# Side-chain substitutions in a minibinder against an Ecp2 effector

The target is an Ecp2 effector domain-containing protein from the fungal family Mycosphaerellaceae.

Target sequence: MQFATTILTLLAATSALAAPVDSNTSSLQARKVAPEQSTCKAYRNDMVNVNESVFIVTLGRPYLGGGRCKELRDKINGVAKVNYMKCSGSSGKTNTKLAIHSDMQGANIANMNRGLKAAYPEIKFNCPTSIYNP

The site is a β-sheet face bearing Tyr43, Ile56, Tyr84, Ala99 and His101, along with the basic residues Lys41, Lys86 and Lys97. A 94-residue minibinder meets it with strands and acidic loops.

Starting binder: QIIFPGDDDGSDYFYFIYQDKDGNYKIDMFIFDDDDDYLFILDLNQEQYDIFMELMEEAKKSSSSEIISALKEEFGKDNKKIYIFRDGDIELIQ

Predicted structure:
Amino acid sequence: MQFATTILTLLAATSALAAPVDSNTSSLQARKVAPEQSTCKAYRNDMVNVNESVFIVTLGRPYLGGGRCKELRDKINGVAKVNYMKCSGSSGKTNTKLAIHSDMQGANIANMNRGLKAAYPEIKFNCPTSIYNP
Amino acid sequence: QIIFPGDDDGSDYFYFIYQDKDGNYKIDMFIFDDDDDYLFILDLNQEQYDIFMELMEEAKKSSSSEIISALKEEFGKDNKKIYIFRDGDIELIQ
């Protein structure tokens, strides 16, 4: 093993910051959502007699302490009904998480991606357009 | 009669509280824990609810894993259901 290998490793690490490929495993990896990307999980909140859809969204945007939360809720609510929304940070605030409570109206469920897009035009959203089957 | 805990406080959890006509408390608590999120559904009498509110005061200075562990150990299985959200799946684990 040579010192030249060490130099290549450093260049590879630099290239890894730009390189596409390997997704994920340790604390630096997997759990960060890249800029312009998102994840979305949804469930029906019928377990406490509320009968709401709930969307759990992680965004590739830093969480800046919740100051934008009302603005974002209002923008989403202009397209898809929002009964309650929680904004939170994850991965050392390098990502934003949203919990969005809507109703079980099919139009609001189908429109949630468009509502999110109204708030974050640069981000790709892929929320379920139907909530898990009972 | 849904009781909300308030606006965004920077925590990694939220909960909704509904008190029914018998005075019992139904609680829907969601905890973001990195890639594995947890949903606790609680059905508590007044004494248990007071304990829950004490736990939530401690939660302000606790990690998600600490909050999850405390809620798993507190309250009996007749008062609690637990779901885990992982990779688009929702699984009842209690």
């Amino acid at each position: 093993m040579q010192f030249a290998t060490t130099i290549l490793t450093l260049l590879a690490a630099t290239s890894a910051l730009a390189a596409p490929v390997d997704s994920n495993t340790s604390s630096l990896q997997a759990r960060k959502v890249a800029p312009e990307q998102s994840t979305c999980k949804a469930y029906r909140n019928d377990m406490v007699n509320v009968n709401e859809s709930v969307f759990i969204v992680t965004l590739g945007r830093p969480y800046l302490g919740g100051g934008r939360c009302k603005e974002l809720r209002d923008k989403i609510n202009g397209v898809a009904k929002v009964n309650y929304m929680k904004c939170s940070g994850s991965s050392g605030k390098t990502n934003t998480k949203l919990a969005i409570h809507s109703d079980m109206q099919g139009a609001n469920i189908a429109n949630m991606n468009r509502g999110l897009k109204a708030a974050y035009p640069e981000i790709k959203f892929n929320c379920p357009t139907s909530i898990y089957n009972p | 009669q849904i009781i909300f805990p308030g606006d965004d406080d920077g925590s990694d959890y939220f909960y909704f509280i509904y008190q029914d006509k018998d005075g019992n408390y139904k609680i829907d608590m969601f905890i973001f824990d990195d890639d594995d999120d947890y949903l606790f559904i609680l059905d508590l009498n007044q004494e248990q609810y007071d304990i829950f509110m004490e736990l939530m005061e401690e939660a302000k200075k606790s990690s998600s894993s600490e909050i999850i562990s405390a809620l798993k150990e507190e309250f009996g299985k007749d008062n609690k259901k637990i779901y885990i959200f992982r990779d688009g799946d929702i699984e009842l684990i209690q």

All structures and binding effects here are computed, not measured. Each round modifies the baseline, the best design so far. Substitutions always refer to the binder.

## Round 1: Ser11→Lys/Phe16→Met/Leu44→Lys

Carrying these substitutions, the binder is predicted to bind far worse than the baseline. No reliable pose emerges. Originally, loop residue Ser11 hydrogen-bonds through its backbone to target Ser88, and Phe16 lies against target Tyr84 and His101. Leu44 has no lasting contact, so lysine there might disturb the fold.

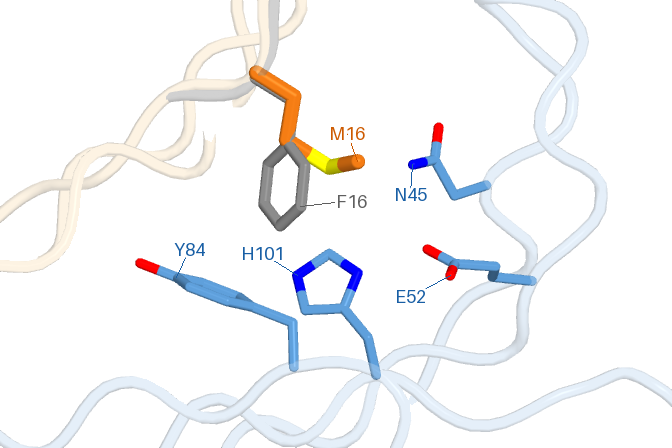
Phe16→Met overlaid on the earlier pose near target Glu52, Tyr84 and His101, with the old side chain gray, the new orange and target residues blue. Dashes in these pictures mark polar contacts in a single prediction; only those that persist from model to model count as bonds in the text.

## Round 2: Phe16→Lys

Phe16→Lys is expected to improve binding greatly. This first-strand position trades packing against target Tyr84 and His101 for a salt bridge to Glu52 and a hydrogen bond to His101. A long, positive side chain evidently suits this polar patch better than a nonpolar ring. Binder Phe14 picks up the Tyr84 contact. This variant becomes the baseline.

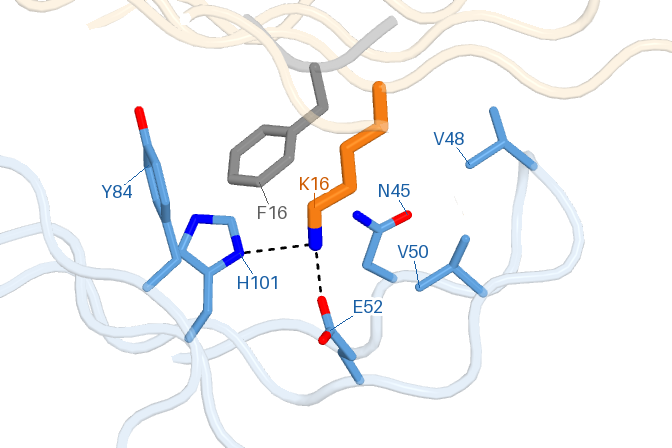
Phe16→Lys near target Glu52, Tyr84 and His101.

## Round 3: Asp28→Gln

Relative to the baseline, Asp28→Gln makes the modelled interaction much weaker. The second-strand residue keeps its hydrogen bond to target Asn45 and adds contact with Met47, but binder Asp9 and Ser11 lose their bonds to target Lys86. The longer, neutral side chain may cost more at a distance than it gains locally.

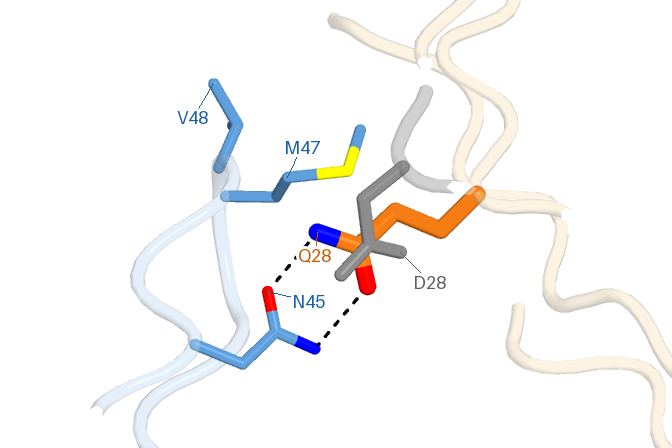
Asp28→Gln near target Asn45, Met47 and Val48.

## Round 4: Phe14→Tyr/Asp33→Thr/Tyr38→Phe

This variant yields a large predicted affinity gain. Tyr14, in the first strand, retains the ring's packing against target Tyr84, Lys86, Ala99 and His101 while adding a hydrogen bond to His101, presumably through its hydroxyl. Loop residue Thr33 keeps a backbone bond to target Lys97 and adds one to Ser90. Position 38 stays without lasting contact. The credit cannot be divided, and all three enter the baseline.

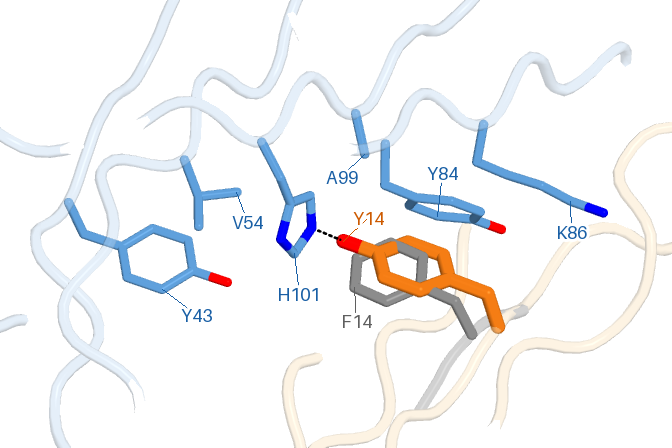
Phe14→Tyr near target Tyr84, Lys86, Ala99 and His101.

## Round 5: Phe32→Leu/Asp37→Thr/Gly88→Asp

This binder should bind much less avidly than the baseline. Leucine at loop position 32 no longer reaches target Leu98 and Ala99, and Thr37 replaces a salt bridge to Lys97 with a hydrogen bond. Position 88 still only grazes target Lys41. Reduced packing and lost charge pairing are both plausible causes.

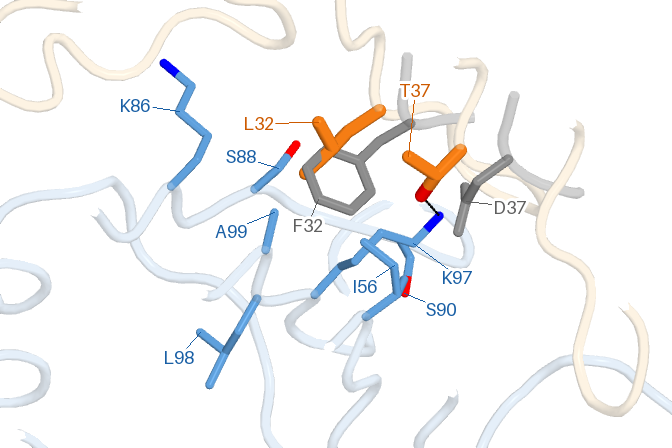
Phe32→Leu/Asp37→Thr near target Lys97, Leu98 and Ala99.

## Round 6: Tyr13→Asp

Swapped into the baseline, Tyr13→Asp sharply impairs predicted binding, leaving no dependable pose. Tyr13 only brushes target Lys86, so its contacts offer little explanation. It may instead support the first strand, which presents binder Tyr14 and Lys16.

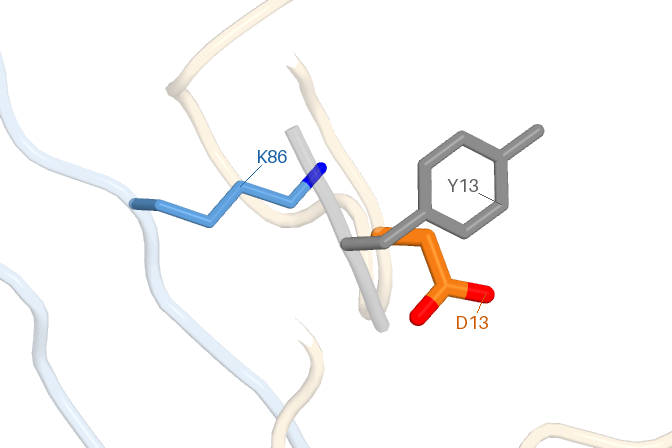
Tyr13→Asp overlaid on the earlier pose beside target Lys86.

## Round 7: Asp7→Tyr/Tyr13→Glu/Thr33→Leu

With these substitutions, computed binding is severely impaired, and the binder cannot be placed with confidence. In the baseline, loop residue Asp7 skims target Arg73, Tyr84 and Met85, while Thr33 makes backbone bonds to Ser90 and Lys97. An acid at position 13 echoes the previous round, although the other changes may contribute.

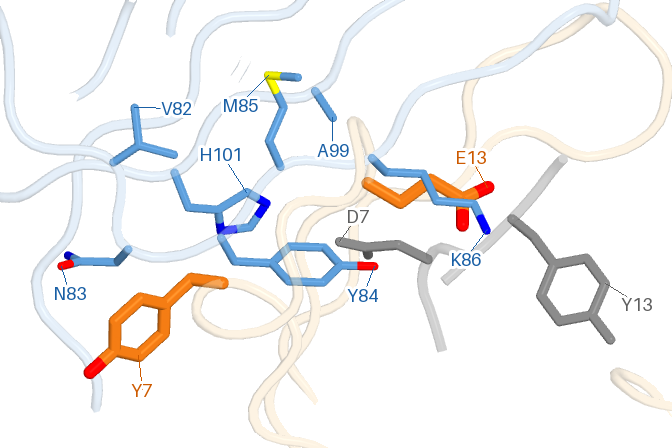
Asp7→Tyr/Tyr13→Glu overlaid on the earlier pose near target Tyr84, Met85 and Lys86.

## Round 8: Asp12→Leu/Phe85→Leu/Gly88→Ser

This combination is expected to weaken binding greatly, and its pose is uncertain. Leucine's side chain cannot reproduce the hydrogen bond from loop residue Asp12 to target Ser88. It also offers less surface than fourth-strand Phe85, which covers target Lys41, Tyr43 and Ile56. Either change could matter.

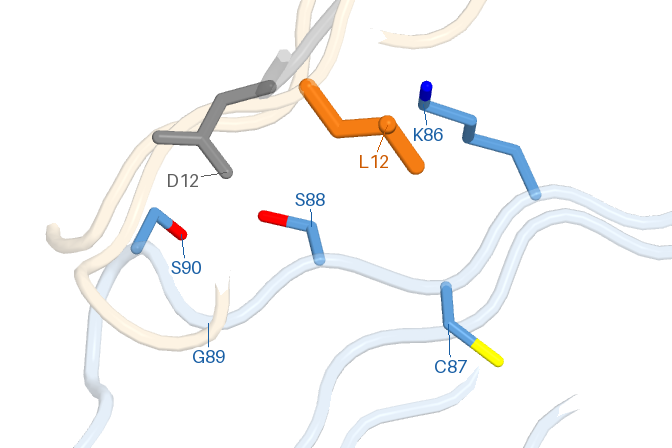
Asp12→Leu overlaid on the earlier pose near target Ser88 and Ser90.

## Round 9: Lys16→Thr/Asp37→Gly/Asp89→Ala

These substitutions make the predicted interaction far weaker than the baseline's. The pose shifts, and none of the new residues keeps a stable contact. Short, neutral Thr16 gives up target Glu52 and His101, while Gly37 gives up Lys97. The lost salt bridges probably matter more than Asp89's marginal contact with target Lys41.

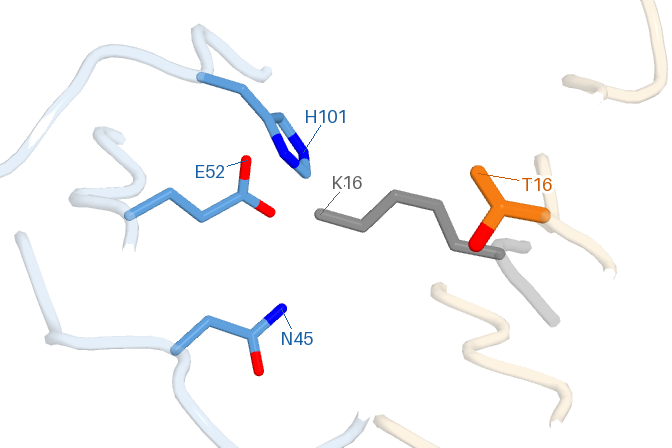
Lys16→Thr near target Asn45, Glu52 and His101.

## Round 10: Phe4→Val/Tyr14→Gln/Asp34→Gln

The result is a large predicted affinity loss, without a trustworthy pose. Glutamine can hydrogen-bond but lacks the flat ring that Tyr14 sets among target Tyr84, Lys86, Ala99 and His101. That is a likely cause, though not isolated. In the baseline loops, Phe4 has no persistent contact and Asp34 makes a backbone bond to target Lys32.

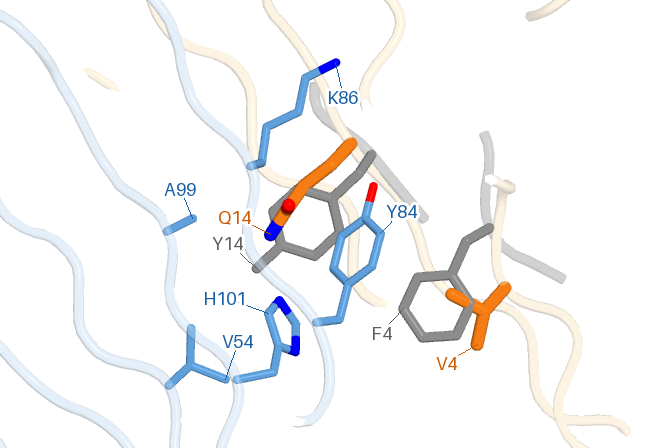
Tyr14→Gln/Phe4→Val with target Tyr84, Lys86, Ala99 and His101.

## Round 11: Tyr18→Leu/Phe85→Leu/Gly88→Trp

This binder should bind far less avidly than the baseline. Trp88 finds new packing on target Ala42, Pro128 and Ile131, but Leu85 retains only Tyr43, and Leu18 loosens the first strand's contact with Val48. Added bulk at the edge apparently does not offset weakened existing contacts.

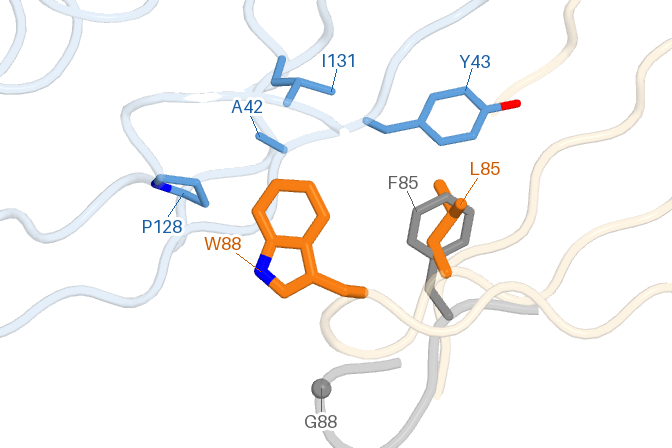
Gly88→Trp/Phe85→Leu near target Ala42, Tyr43, Pro128 and Ile131, with the old binder overlaid on the new pose.

## Round 12: Phe4→Leu/Tyr18→Ile/Thr33→Glu

Introduced into the baseline, these changes strongly impair modelled binding. Leu4 gains contact with target Tyr84, and Ile18 preserves contact with Val48. Glu33, however, loses the backbone bonds to Ser90 and Lys97, and binder Asp35 loses its salt bridge to target Arg31. This suggests a displaced loop.

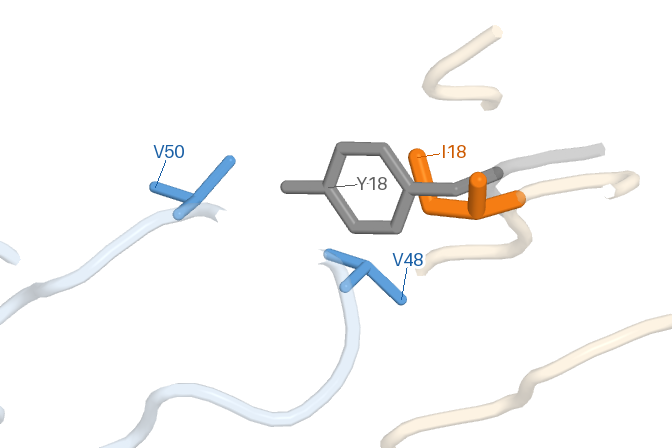
Tyr18→Ile near target Val48 and Val50.

## Round 13: Phe32→Leu/Asp34→Asn/Tyr83→Trp

Carrying this set, the binder has much poorer predicted binding. The pose shifts, leaving Leu32 in only glancing contact with target Lys86, Ser88 and Ala99. Asn34 loses the backbone bond to target Lys32, and fourth-strand Trp83 loses Pro134. Leucine again covers less than phenylalanine, but its share of the loss is unknown.

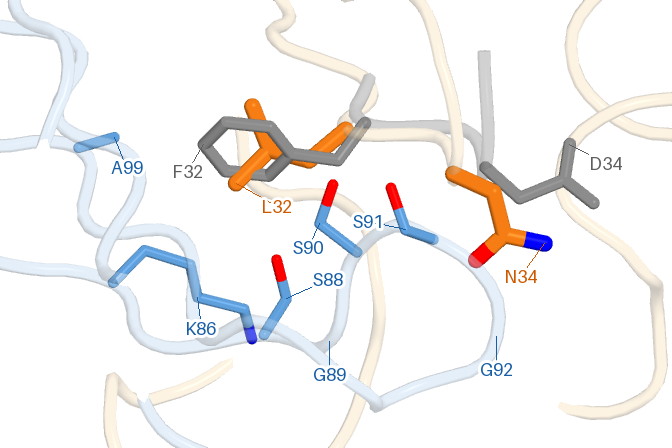
Phe32→Leu/Asp34→Asn near target Lys86, Ser88, Ser90 and Ala99, with the old binder overlaid on the new pose.

## Round 14: Phe4→Leu/Asp12→Ser/Phe30→Met

This trio is expected to weaken binding substantially. Local contacts do not explain why: Leu4 reaches target Tyr84, Ser12 still bonds to Ser88 despite losing Ser90, and second-strand Met30 touches Tyr43 as well as Ile56. The cost may lie with binder Thr33 and Asp35, which lose their backbone bonds to target Lys97.

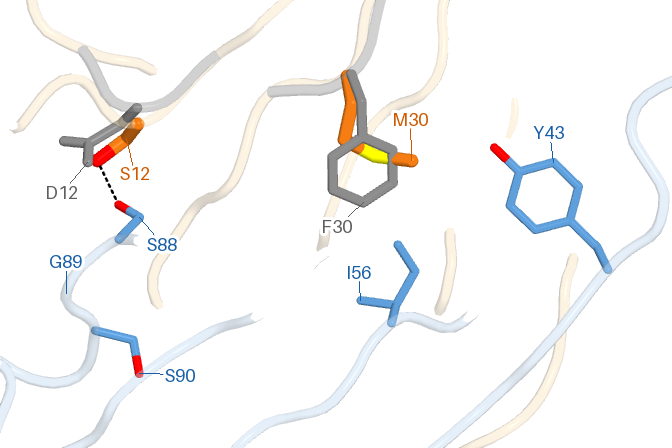
Asp12→Ser/Phe30→Met near target Tyr43, Ile56 and Ser88.

## Round 15: Phe4→Tyr/Tyr14→Glu/Phe32→Met

Relative to the baseline, these substitutions make the computed interaction much weaker. Glu14 still hydrogen-bonds to target His101 but releases Lys86 and Ala99, while Met32 releases Leu98. Tyr4 gains Tyr84, yet the pose shifts and contacts with target Arg31 and Pro134 disappear. Hydrogen bonding seems insufficient without the aromatic packing.

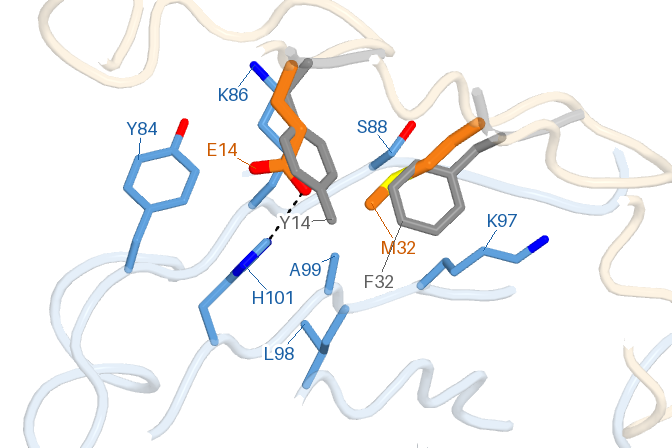
Phe32→Met/Tyr14→Glu near target Lys86, Leu98, Ala99 and His101.

## Round 16: Tyr13→Phe

Tyr13→Phe gives a large predicted affinity loss. Both rings scarcely touch target Lys86, and the only contact lost is between binder Tyr18 and target Val48, which hardly accounts for the size. Since aspartate also fares poorly here, the whole tyrosine, hydroxyl included, may help shape the binder.

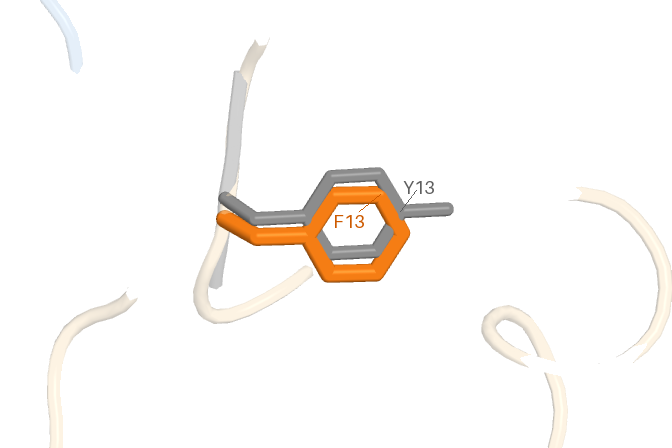
Tyr13→Phe, with no target residue close enough to be drawn.

## The best design and what the target favors

The best design is the round 4 variant, carrying Phe14→Tyr/Phe16→Lys/Asp33→Thr/Tyr38→Phe. It has a confidently modelled interface and is predicted to bind far better than the starting binder.

Final binder: QIIFPGDDDGSDYYYKIYQDKDGNYKIDMFIFTDDDDFLFILDLNQEQYDIFMELMEEAKKSSSSEIISALKEEFGKDNKKIYIFRDGDIELIQ

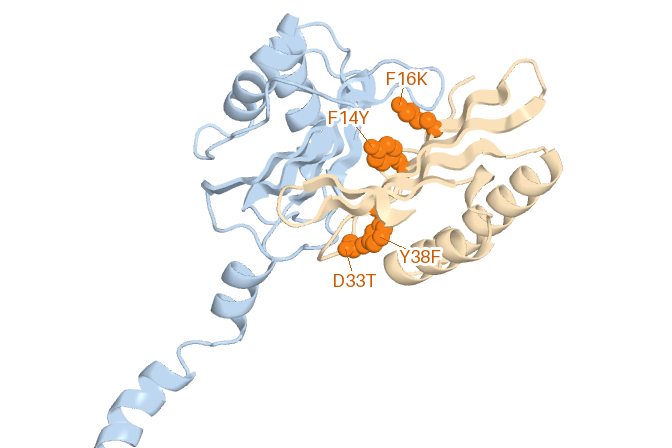
The final complex, with the target pale blue, the binder pale orange and side chains that differ from the start as orange spheres.

The predictions favor a long, positive side chain at binder position 16, pairing with target Glu52 and His101. They also favor aromatic packing: Tyr14 beside target Tyr84 and His101, Phe32 over Lys97 to Ala99, and Phe30 and Phe85 around Ile56. Acidic Asp9, Asp35 and Asp37 complement target Lys86, Arg31 and Lys97, respectively, while Asp12 and Thr33 hold the region around Ser88 and Ser90. Apart from Lys16, these preferences rest on contacts and combined substitutions.

The predictions disfavor replacing those rings with smaller or more flexible side chains, removing the salt bridges, or loosening the loop along target Lys97. Single substitutions also argue for keeping binder Asp28 and Tyr13, even though Tyr13 hardly meets the target.